The starting design is an antibody Fv modelled against a VOC family protein from Rhodococcus, with both chains gathered around one target loop.

Target: MKPSRVNAVVAVVDVDVDVAWYTTFFGRPADRHLPDLAEWRITGDVALQLVLDPYGAGSSMVALEVDGMVGVLADLEHHDIIPETIIDGTATITDPAGNRVRITALNP

Starting design: VH: QVQLQESGPGLVKPSETLSLTCSVSGGSMSNSFFTWIRQPPGKGLEWVGYIFFTGRAFYNPSLKSRITISVAPSKNHFSLELTSMTAADTAVYYCARVKTGGLPLEMYWGQGTLVTVSS VL: DIVMTQSPVSLPVTPGEPASISCNSSQSLLQYTGKTYLDWYLQKPGQSPKLMIYLASNRAFGVPDRFSGSGSGTDFTLKISRVEAEDVGVYYCMQADAGTGTFGPGTRVDIK

A model of the two together, with the target as the first chain:
């Protein structure tokens, strides 16, 4: 099994609402924005996708490892994106559809 | 066990506003969407609208200007307001809950409440 | 606006035999992601509706495996492999595509 790409799929109920939120979260617009799909390319082979899926929404979880976690969290808080919890070095943030985004330091 | 029950007036005068509440027992309202459906006597089902537990609502376009659907998760209720009632709005009104994120999909229904519009 | 139609309007059945109900939408319900938000409901006499099939082909919680759904795009079918007396009632298809819902007119299933 050798996939060429991997996509983290996040189920939402309103693509445009979550696109606005993730645009703020990533600090840039989506690379693709369709009525039932939006996408940010994280690396050449990794993307995060928002998909319209009311039956699955609110149950997705994505874990992101970041450089400069203190600065990342400060930037997010400046834009009113505040972690629901920070436990054992893991910050958990809830998106508008109730999905969880976890952030940890790449180099603890 | 999840249970839903509609409550509100059974009789509404023309031009008045219908206000219905659906109480939800047997668990958290998280990870769900909540639906209002109606059925005129002797006729088929009509979708009124639904609301996701985060507060995002979607309405039947033919009724959109008259509908407000709200959710109060901390009170285990969601509600329907339908303004400017007419005889055409006489129906049994059902509330329902769909739990999201689990498979297979589970849907829970109230028993329905008849709302009659008469002068 | 999406128009949903169903056939037949009425379907007399014999217990133990198969039954089939058709639903058609005026527009394709296939989304970019490959999902098709077409659901089937049963309303038994004197009861609230029950979800039977979601996303065209998935059985809802507690639905017997004699019920199956198929189709994509605009044409959909609900099948009952062996009808039982408890299966009588009105079957509705419903499109649940982004931001709107529309029921079909219903198909009445009764014992012959």
């Amino acid at each position: 099994m050798k996939p060429s790409r991997v996509n983290a799929v996040v189920a939402v109920v309103d693509v445009d609402v979550d696109v606005a939120w993730y645009t703020t979260f990533f600090g840039r617009p989506a690379d693709r924005h369709l009525p039932d799909l939006a996408e940010w390319r994280i690396t050449g082979d990794v993307a995060l996708q928002l998909v319209l899926d009311p039956y699955g929404a609110g149950s997705s979880m994505v874990a992101l490892e970041v450089d400069g976690m203190v600065g990342v969290l400060a930037d997010l808080e400046h834009h009113d994106i505040i972690p629901e919890t920070i436990i054992d070095g893991t910050a958990t943030i809830t998106d508008p559809a109730g999905n969880r985004v976890r952030i940890t330091a790449l180099n603890p | 066990q999840v249970q839903l029950q509609e409550s509100g007036p059974g009789l509404v005068k023309p031009s008045e506003t219908l206000s219905l509440t659906c109480s939800v027992s047997g668990g958290s309202m998280s990870n769900s969407f909540f639906t209002w459906i109606r059925q005129p006597p002797g006729k088929g089902l009509e979708w009124v609208g639904y609301i996701f537990f985060t507060g995002r609502a979607f309405y039947n376009p033919s009724l959109k200007s008259r509908i407000t659907i709200s959710v109060a998760p901390s009170k285990n209720h969601f509600s329907l307001e339908l303004t400017s009632m007419t005889a055409a709005d006489t129906a049994v009104y059902y509330c329902a809950r769909v739990k999201t994120g689990g498979l297979p999909l589970e849907m829970y229904w109230g028993q329905g409440t008849l709302v009659t519009v008469s002068s | 606006d999406i128009v949903m139609t169903q056939s037949p309007v009425s379907l007399p059945v014999t217990p133990g035999e198969p039954a089939s109900i058709s639903c058609n939408s005026s527009q394709s319900l296939l989304q970019y992601t490959g999902k098709t938000y077409l659901d089937w409901y049963l309303q038994k006499p004197g009861q609230s509706p029950k979800l039977m099939i979601y996303l065209a082909s998935n059985r809802a919680f507690g639905v017997p495996d004699r019920f199956s759904g198929s189709g994509s795009g605009t044409d959909f079918t609900l099948k009952i492999s062996r009808v039982e007396a408890e299966d009588v009632g009105v079957y509705y298809c419903m499109q649940a595509d982004a931001g709107t819902g529309t029921f079909g007119p219903g198909t009445r299933v009764d014992i012959k």

H: and L: mark the heavy and light chains, each numbered sequentially, and unprefixed residues are the target's. Tyr55 sits among side chains from both chains. CDR-H2 covers Val13, Asp14, Ala57 and Ala97, while CDR-L1 reaches Asp36 and Asp53.

Structures and binding outcomes here are all computed, not measured. Each step is compared with the baseline, the best design so far.

Step 1 makes H:F33I and H:Y50R. H:Phe33 rests against Tyr55, and H:Tyr50 grazes Pro54. Predicted affinity is about unchanged, so the baseline stands. The isoleucine reaches both Pro54 and Tyr55, but H:Phe52 loses Ala57 and Ala97. Position H:33 apparently need not be aromatic.

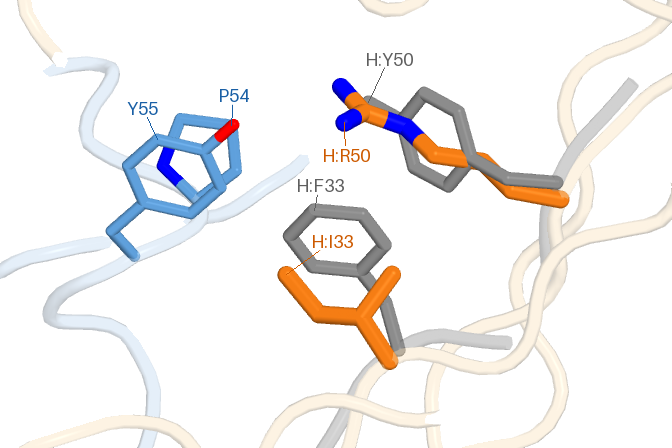
H:F33I and H:Y50R near Pro54 and Tyr55, with old side chains gray, new ones orange and target residues blue. These views use one predicted model apiece and draw its polar contacts as dashes; some don't hold up in repeat predictions, and the text doesn't count them.

Step 2 pairs H:F52L with L:K35P. H:Phe52 lies on Val13, Ala57 and Ala97, and L:Lys35 forms a salt bridge with Asp53. Predicted affinity falls sharply, and no reliable pose emerges. Leucine may cover the hydrophobic patch less well, while proline removes a charge and constrains the backbone.

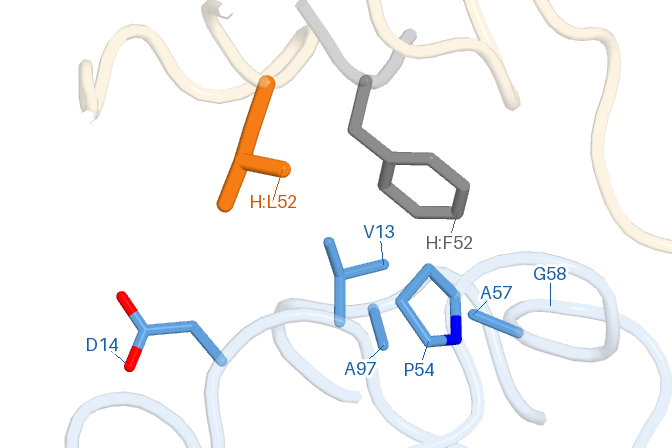
H:F52L with Val13, Asp14, Pro54, Ala57, Gly58 and Ala97.

Step 3 tries H:F58L and L:D39S. H:Phe58 only brushes Val13 and Asp14, whereas L:Asp39 hydrogen-bonds to Tyr55. The variant is a much poorer predicted binder. Its placement is uncertain, but serine may be too short to reach the tyrosine.

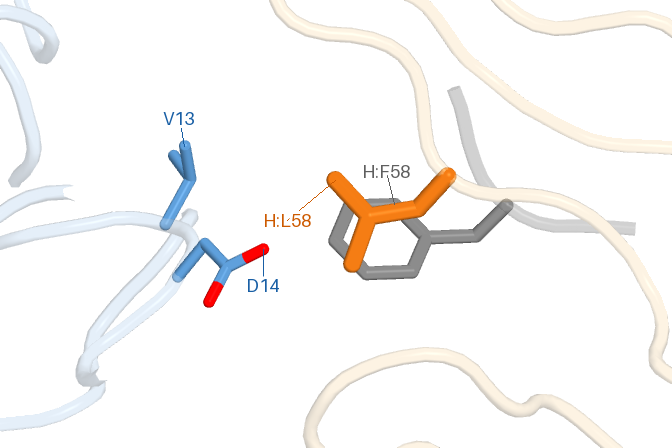
H:F58L beside Val13 and Asp14.

Step 4 brings H:R56N and H:G101R. H:Arg56 contacts Val13 and forms a salt bridge with Asp14, while H:Gly101 makes a backbone-to-backbone hydrogen bond with Tyr55. The calculation strongly disfavors the pair and settles on no pose. Asparagine cannot supply the charge, and arginine may crowd the close backbone approach.

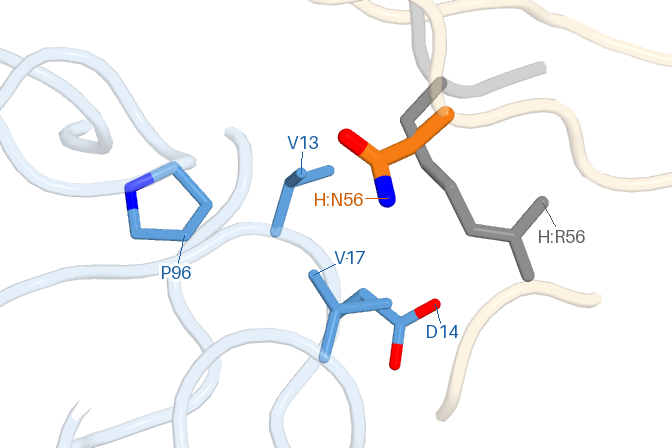
H:R56N with Val13, Asp14, Val17 and Pro96.

In step 5, H:F52M replaces the ring on the Val13 patch, and L:D39E lengthens Tyr55's hydrogen-bond partner. Predicted affinity is far lower, with no dependable structure. Glutamate keeps the charge, so exact reach may matter at L:39, though the flexible methionine could equally be responsible.

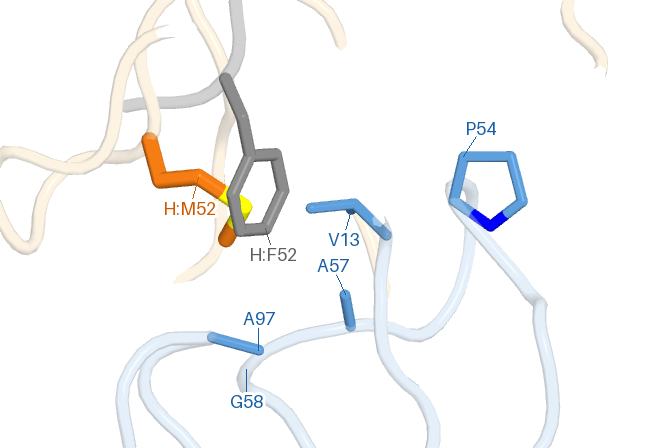
H:F52M with Val13, Pro54, Ala57, Gly58 and Ala97.

Step 6 combines H:F58L, at the edge of Val13 and Asp14, with L:D39W at the Tyr55 contact. Predicted affinity drops steeply, and the pose is unresolved. Shorter, longer and bulkier replacements for L:Asp39 have now fared badly, suggesting a precise fit, although each came with another substitution.

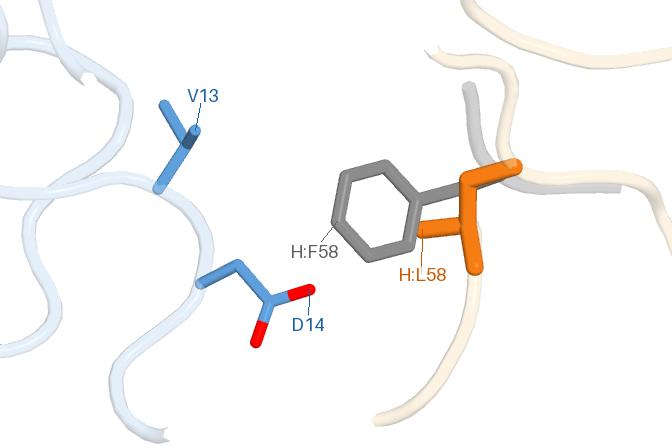
H:F58L near Val13 and Asp14, with the variant laid onto the earlier design's pose.

Step 7 makes H:Y50N and H:G101L, changing a light contact with Pro54 and the residue bonded to Tyr55's backbone. This is a poorer predicted binder. Neither new residue holds a steady contact, and H:Phe33 loses Tyr55. The leucine may be too bulky to let the backbones meet.

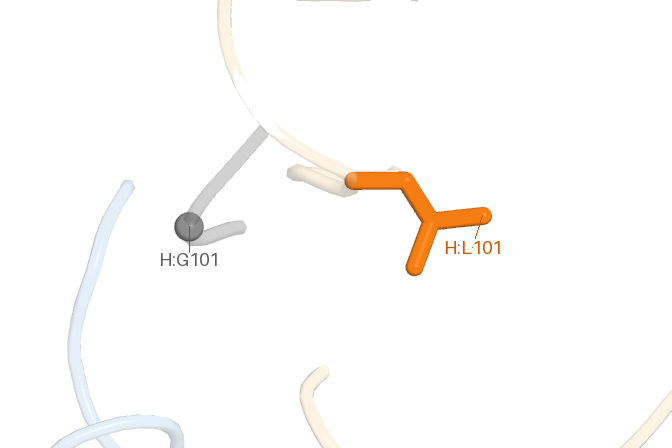
H:G101L, with the old binder laid onto the new pose and no target residue close enough to draw.

Step 8 introduces H:F33L and L:Y32S. H:Phe33 touches Tyr55, while L:Tyr32 lies against Leu34 and Leu37 and hydrogen-bonds to Arg32 and, through a backbone bond, Asp36. Predicted affinity rises, and this becomes the baseline. The leucine contacts Pro54 and Tyr55. The serine gives up the ring's contacts but keeps the backbone bond and adds another hydrogen bond to Asp36, though L:Thr33 loses its own. A small polar group may suit that aspartate, but either substitution could drive the gain.

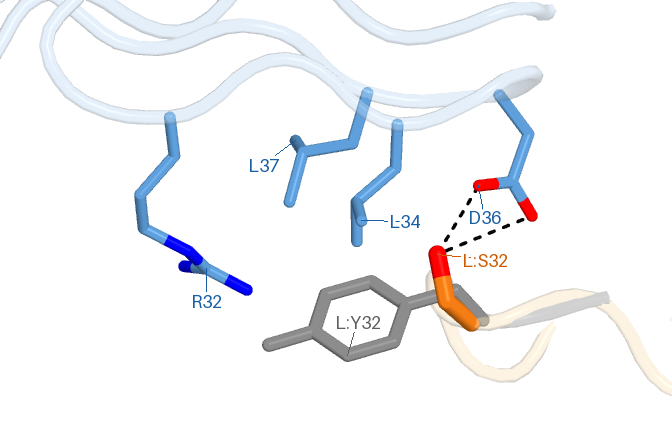
L:Y32S with Arg32, Leu34, Asp36 and Leu37.

Step 9 tests H:T100I and L:Y37L. H:Thr100 touches Tyr55 and hydrogen-bonds to the Ala57 backbone, while L:Tyr37 bonds to Asp53 and lies against Pro54 and Tyr55. The result is heavily disfavored by the calculation, with no trustworthy pose. Losing the threonine's hydroxyl, the tyrosine's ring or both could loosen the hold on this loop.

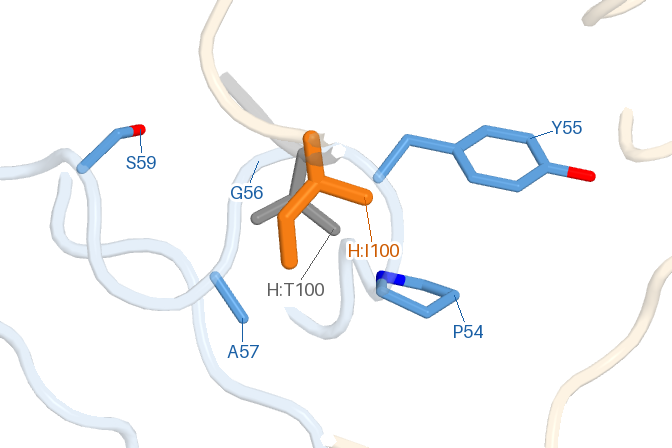
H:T100I with Pro54, Tyr55, Gly56, Ala57 and Ser59.

Step 10 takes H:G102I, at a position without steady target contact, and L:Y37F, which removes the hydroxyl bonded to Asp53. The variant is a better predicted binder, and both substitutions carry forward. The phenylalanine lies against Asp53, Pro54 and Tyr55, suggesting that the ring matters more than the hydroxyl. The isoleucine makes no steady contact and H:Leu33 loses Pro54, so contacts alone do not explain the gain.

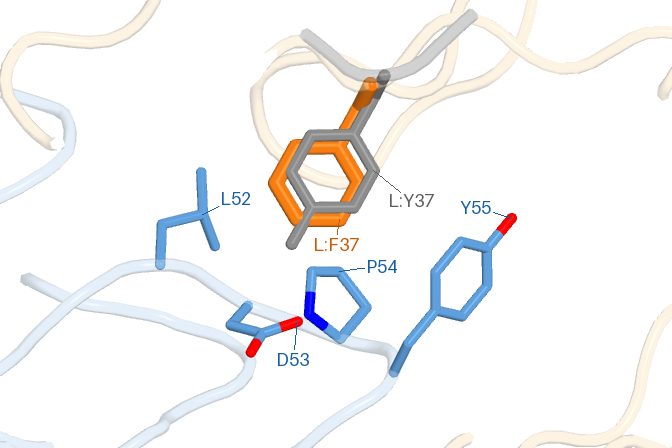
L:Y37F with Leu52, Asp53, Pro54 and Tyr55.

Step 11 couples H:F52H, on the Val13 patch, with L:G99V, which has no settled target contact. Predicted affinity holds roughly level, and the baseline stays. Histidine keeps Val13, Ala57 and Ala97 and adds a hydrogen bond to the Ala57 backbone, while the valine finds no steady partner. L:Tyr54 and L:Leu55 lose Tyr55. A polar ring seems acceptable at H:52.

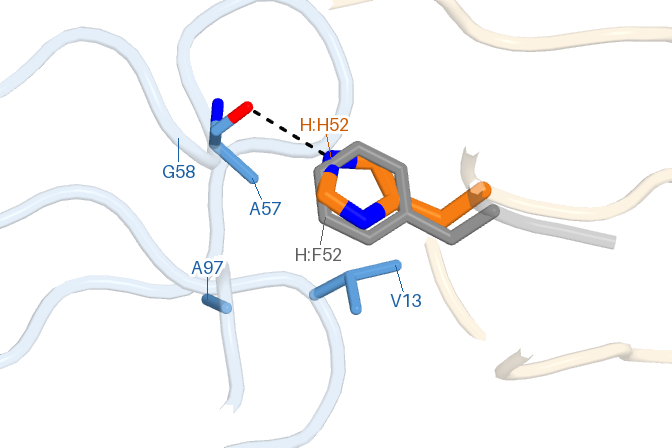
H:F52H with Val13, Ala57, Gly58 and Ala97.

Step 12 makes H:R56H, at the Asp14 salt bridge, and L:Q31R, where glutamine rests on Asp36. Predicted affinity is much lower. The histidine touches Val13 and Val17 but loses Asp14, the new arginine meets Asp36 without a salt bridge, and L:Phe37 slips off Asp53 and Tyr55. As in step 4, the missing charge at H:56 is a plausible cause.

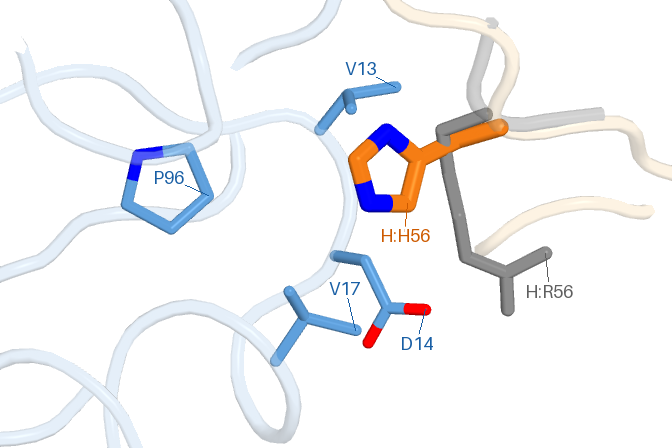
H:R56H with Val13, Asp14, Val17 and Pro96.

Step 13 joins L:T33S, trimming a side chain that touches Val51, with L:G99V at the edge of the interface. The calculation shows no real preference, so neither is kept. Serine still reaches Val51, the valine grazes Leu52, and L:Ser32 picks up Leu37. The threonine's methyl group appears dispensable.

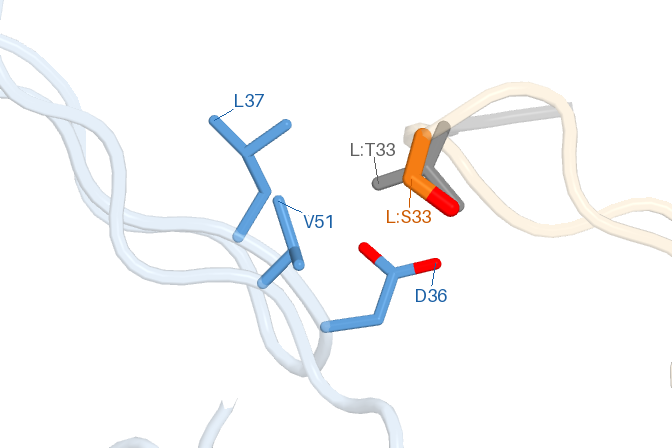
L:T33S with Asp36, Leu37 and Val51.

Step 14 applies H:F52M and L:F37I, replacing the ring on Val13, Ala57 and Ala97 and the ring along Asp53 to Tyr55. Predicted affinity falls a long way. Methionine keeps only Val13, isoleucine keeps only Pro54, and H:Thr54 and H:Arg56 also lose packing. Together with the earlier leucines, this suggests that both sites need a flat ring, beyond simple hydrophobicity.

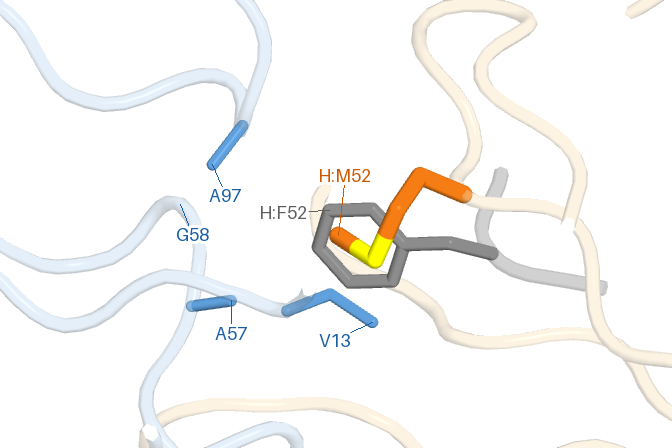
H:F52M with Val13, Ala57, Gly58 and Ala97.

Step 15 tries H:G101A, at the backbone bond with Tyr55, and L:A98E, where alanine skims Leu52. Predicted affinity is essentially the same, leaving the baseline in place. The new alanine preserves the bond and touches Gly56, while the glutamate remains marginal. There seems to be room for a methyl group at H:101.

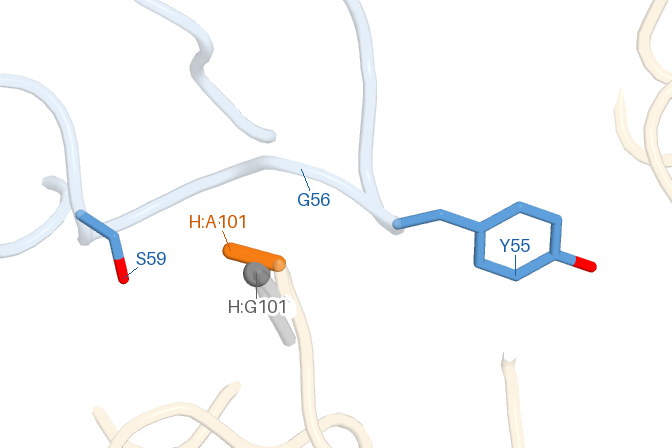
H:G101A with Tyr55, Gly56 and Ser59.

Step 16 puts H:G101S at that same backbone contact and L:Q31K against Asp36. This is a far poorer predicted binder, and it cannot be placed reliably. Serine is scarcely larger than alanine, so bulk is a weak explanation. Its hydroxyl may be unwelcome, or the positive charge at L:31 may be, as step 12 also allows.

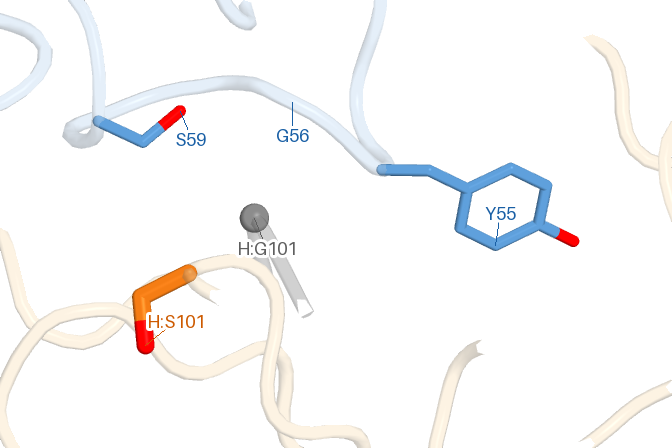
H:G101S with Tyr55, Gly56 and Ser59.

Step 17 makes H:N31T and H:T100E, whose original residues hydrogen-bond to the backbones of Gly58 and Ala57, respectively. The calculation disfavors this by a wide margin and gives no clear pose. Threonine may fall short of Gly58, and glutamate brings a negative charge toward an already acidic surface.

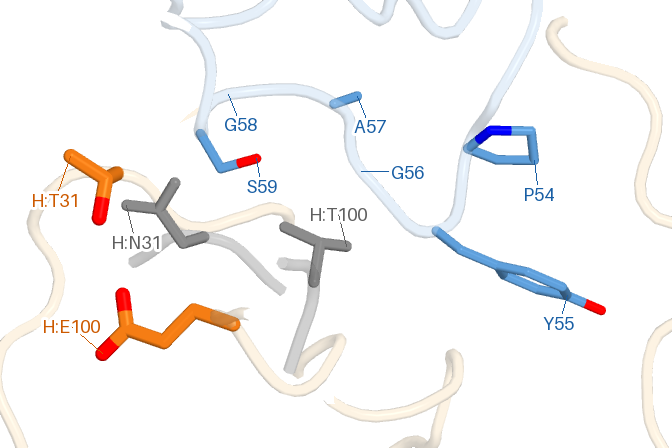
H:T100E and H:N31T with the target loop from Pro54 to Ser59.

Step 18 combines H:F52H, on Val13, Ala57 and Ala97, with L:T33S, against Val51. Predicted affinity is higher, and this becomes the baseline. Both positions keep their contacts, and histidine again bonds to the Ala57 backbone. H:Tyr50 gains packing on Pro54, H:Thr100 on Gly56 and L:Ser32 on Leu37, while L:Tyr54 and L:Leu55 lose Tyr55. Each substitution was neutral alongside L:G99V, so they may cooperate, or the valine may have masked a benefit.

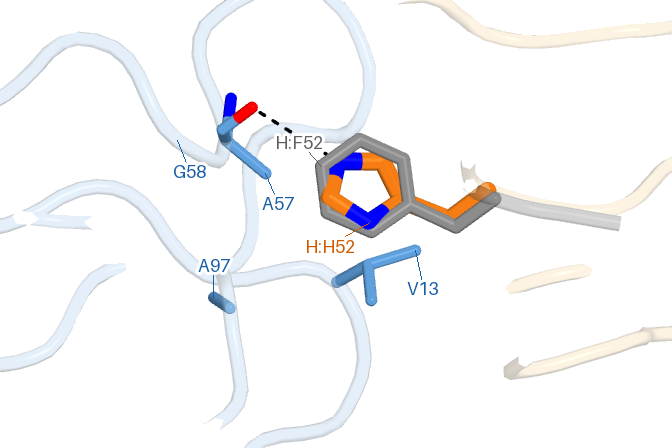
H:F52H with Val13, Ala57, Gly58 and Ala97.

That design is the best overall, with a confidently modelled interface and far higher predicted affinity than the start. It carries H:F33L, H:F52H, H:G102I, L:Y32S, L:T33S and L:Y37F.

Final design: VH: QVQLQESGPGLVKPSETLSLTCSVSGGSMSNSLFTWIRQPPGKGLEWVGYIHFTGRAFYNPSLKSRITISVAPSKNHFSLELTSMTAADTAVYYCARVKTGILPLEMYWGQGTLVTVSS VL: DIVMTQSPVSLPVTPGEPASISCNSSQSLLQSSGKTFLDWYLQKPGQSPKLMIYLASNRAFGVPDRFSGSGSGTDFTLKISRVEAEDVGVYYCMQADAGTGTFGPGTRVDIK

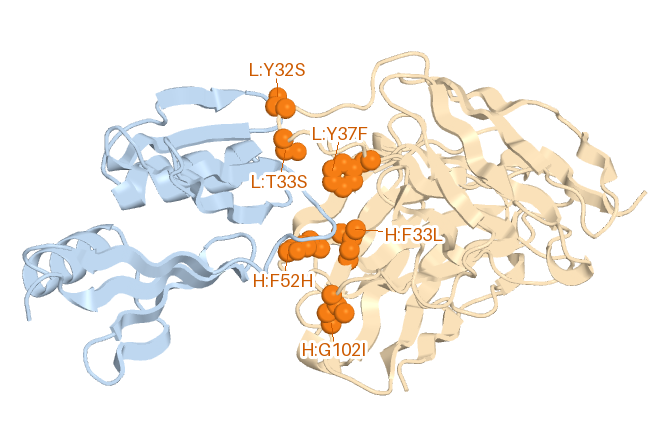
The whole final complex, with the target pale blue, the binder pale orange and side chains that differ from the start as orange spheres.

Since substitutions came in pairs, the preferences at single positions are inferences. The predictions favor a close hold on the loop from Asp53 to Gly58: an aromatic ring at L:37, lysine at L:35 for Asp53, and aspartate at L:39 with a hydrophobic side chain at H:33 for Tyr55. They also favor keeping the hydrogen bonds that H:Asn31, H:Thr100 and glycine or alanine at H:101 make to that loop's backbone.

On either side, they favor a ring at H:52, with histidine able to bond to Ala57, arginine at H:56 for Asp14, and small serines at L:32 and L:33 near Asp36 and Val51. They disfavor designs with aliphatic side chains at H:52 or L:37, anything beyond alanine at H:101, a positive charge at L:31, or replacements for H:Arg56, H:Thr100 or L:Asp39.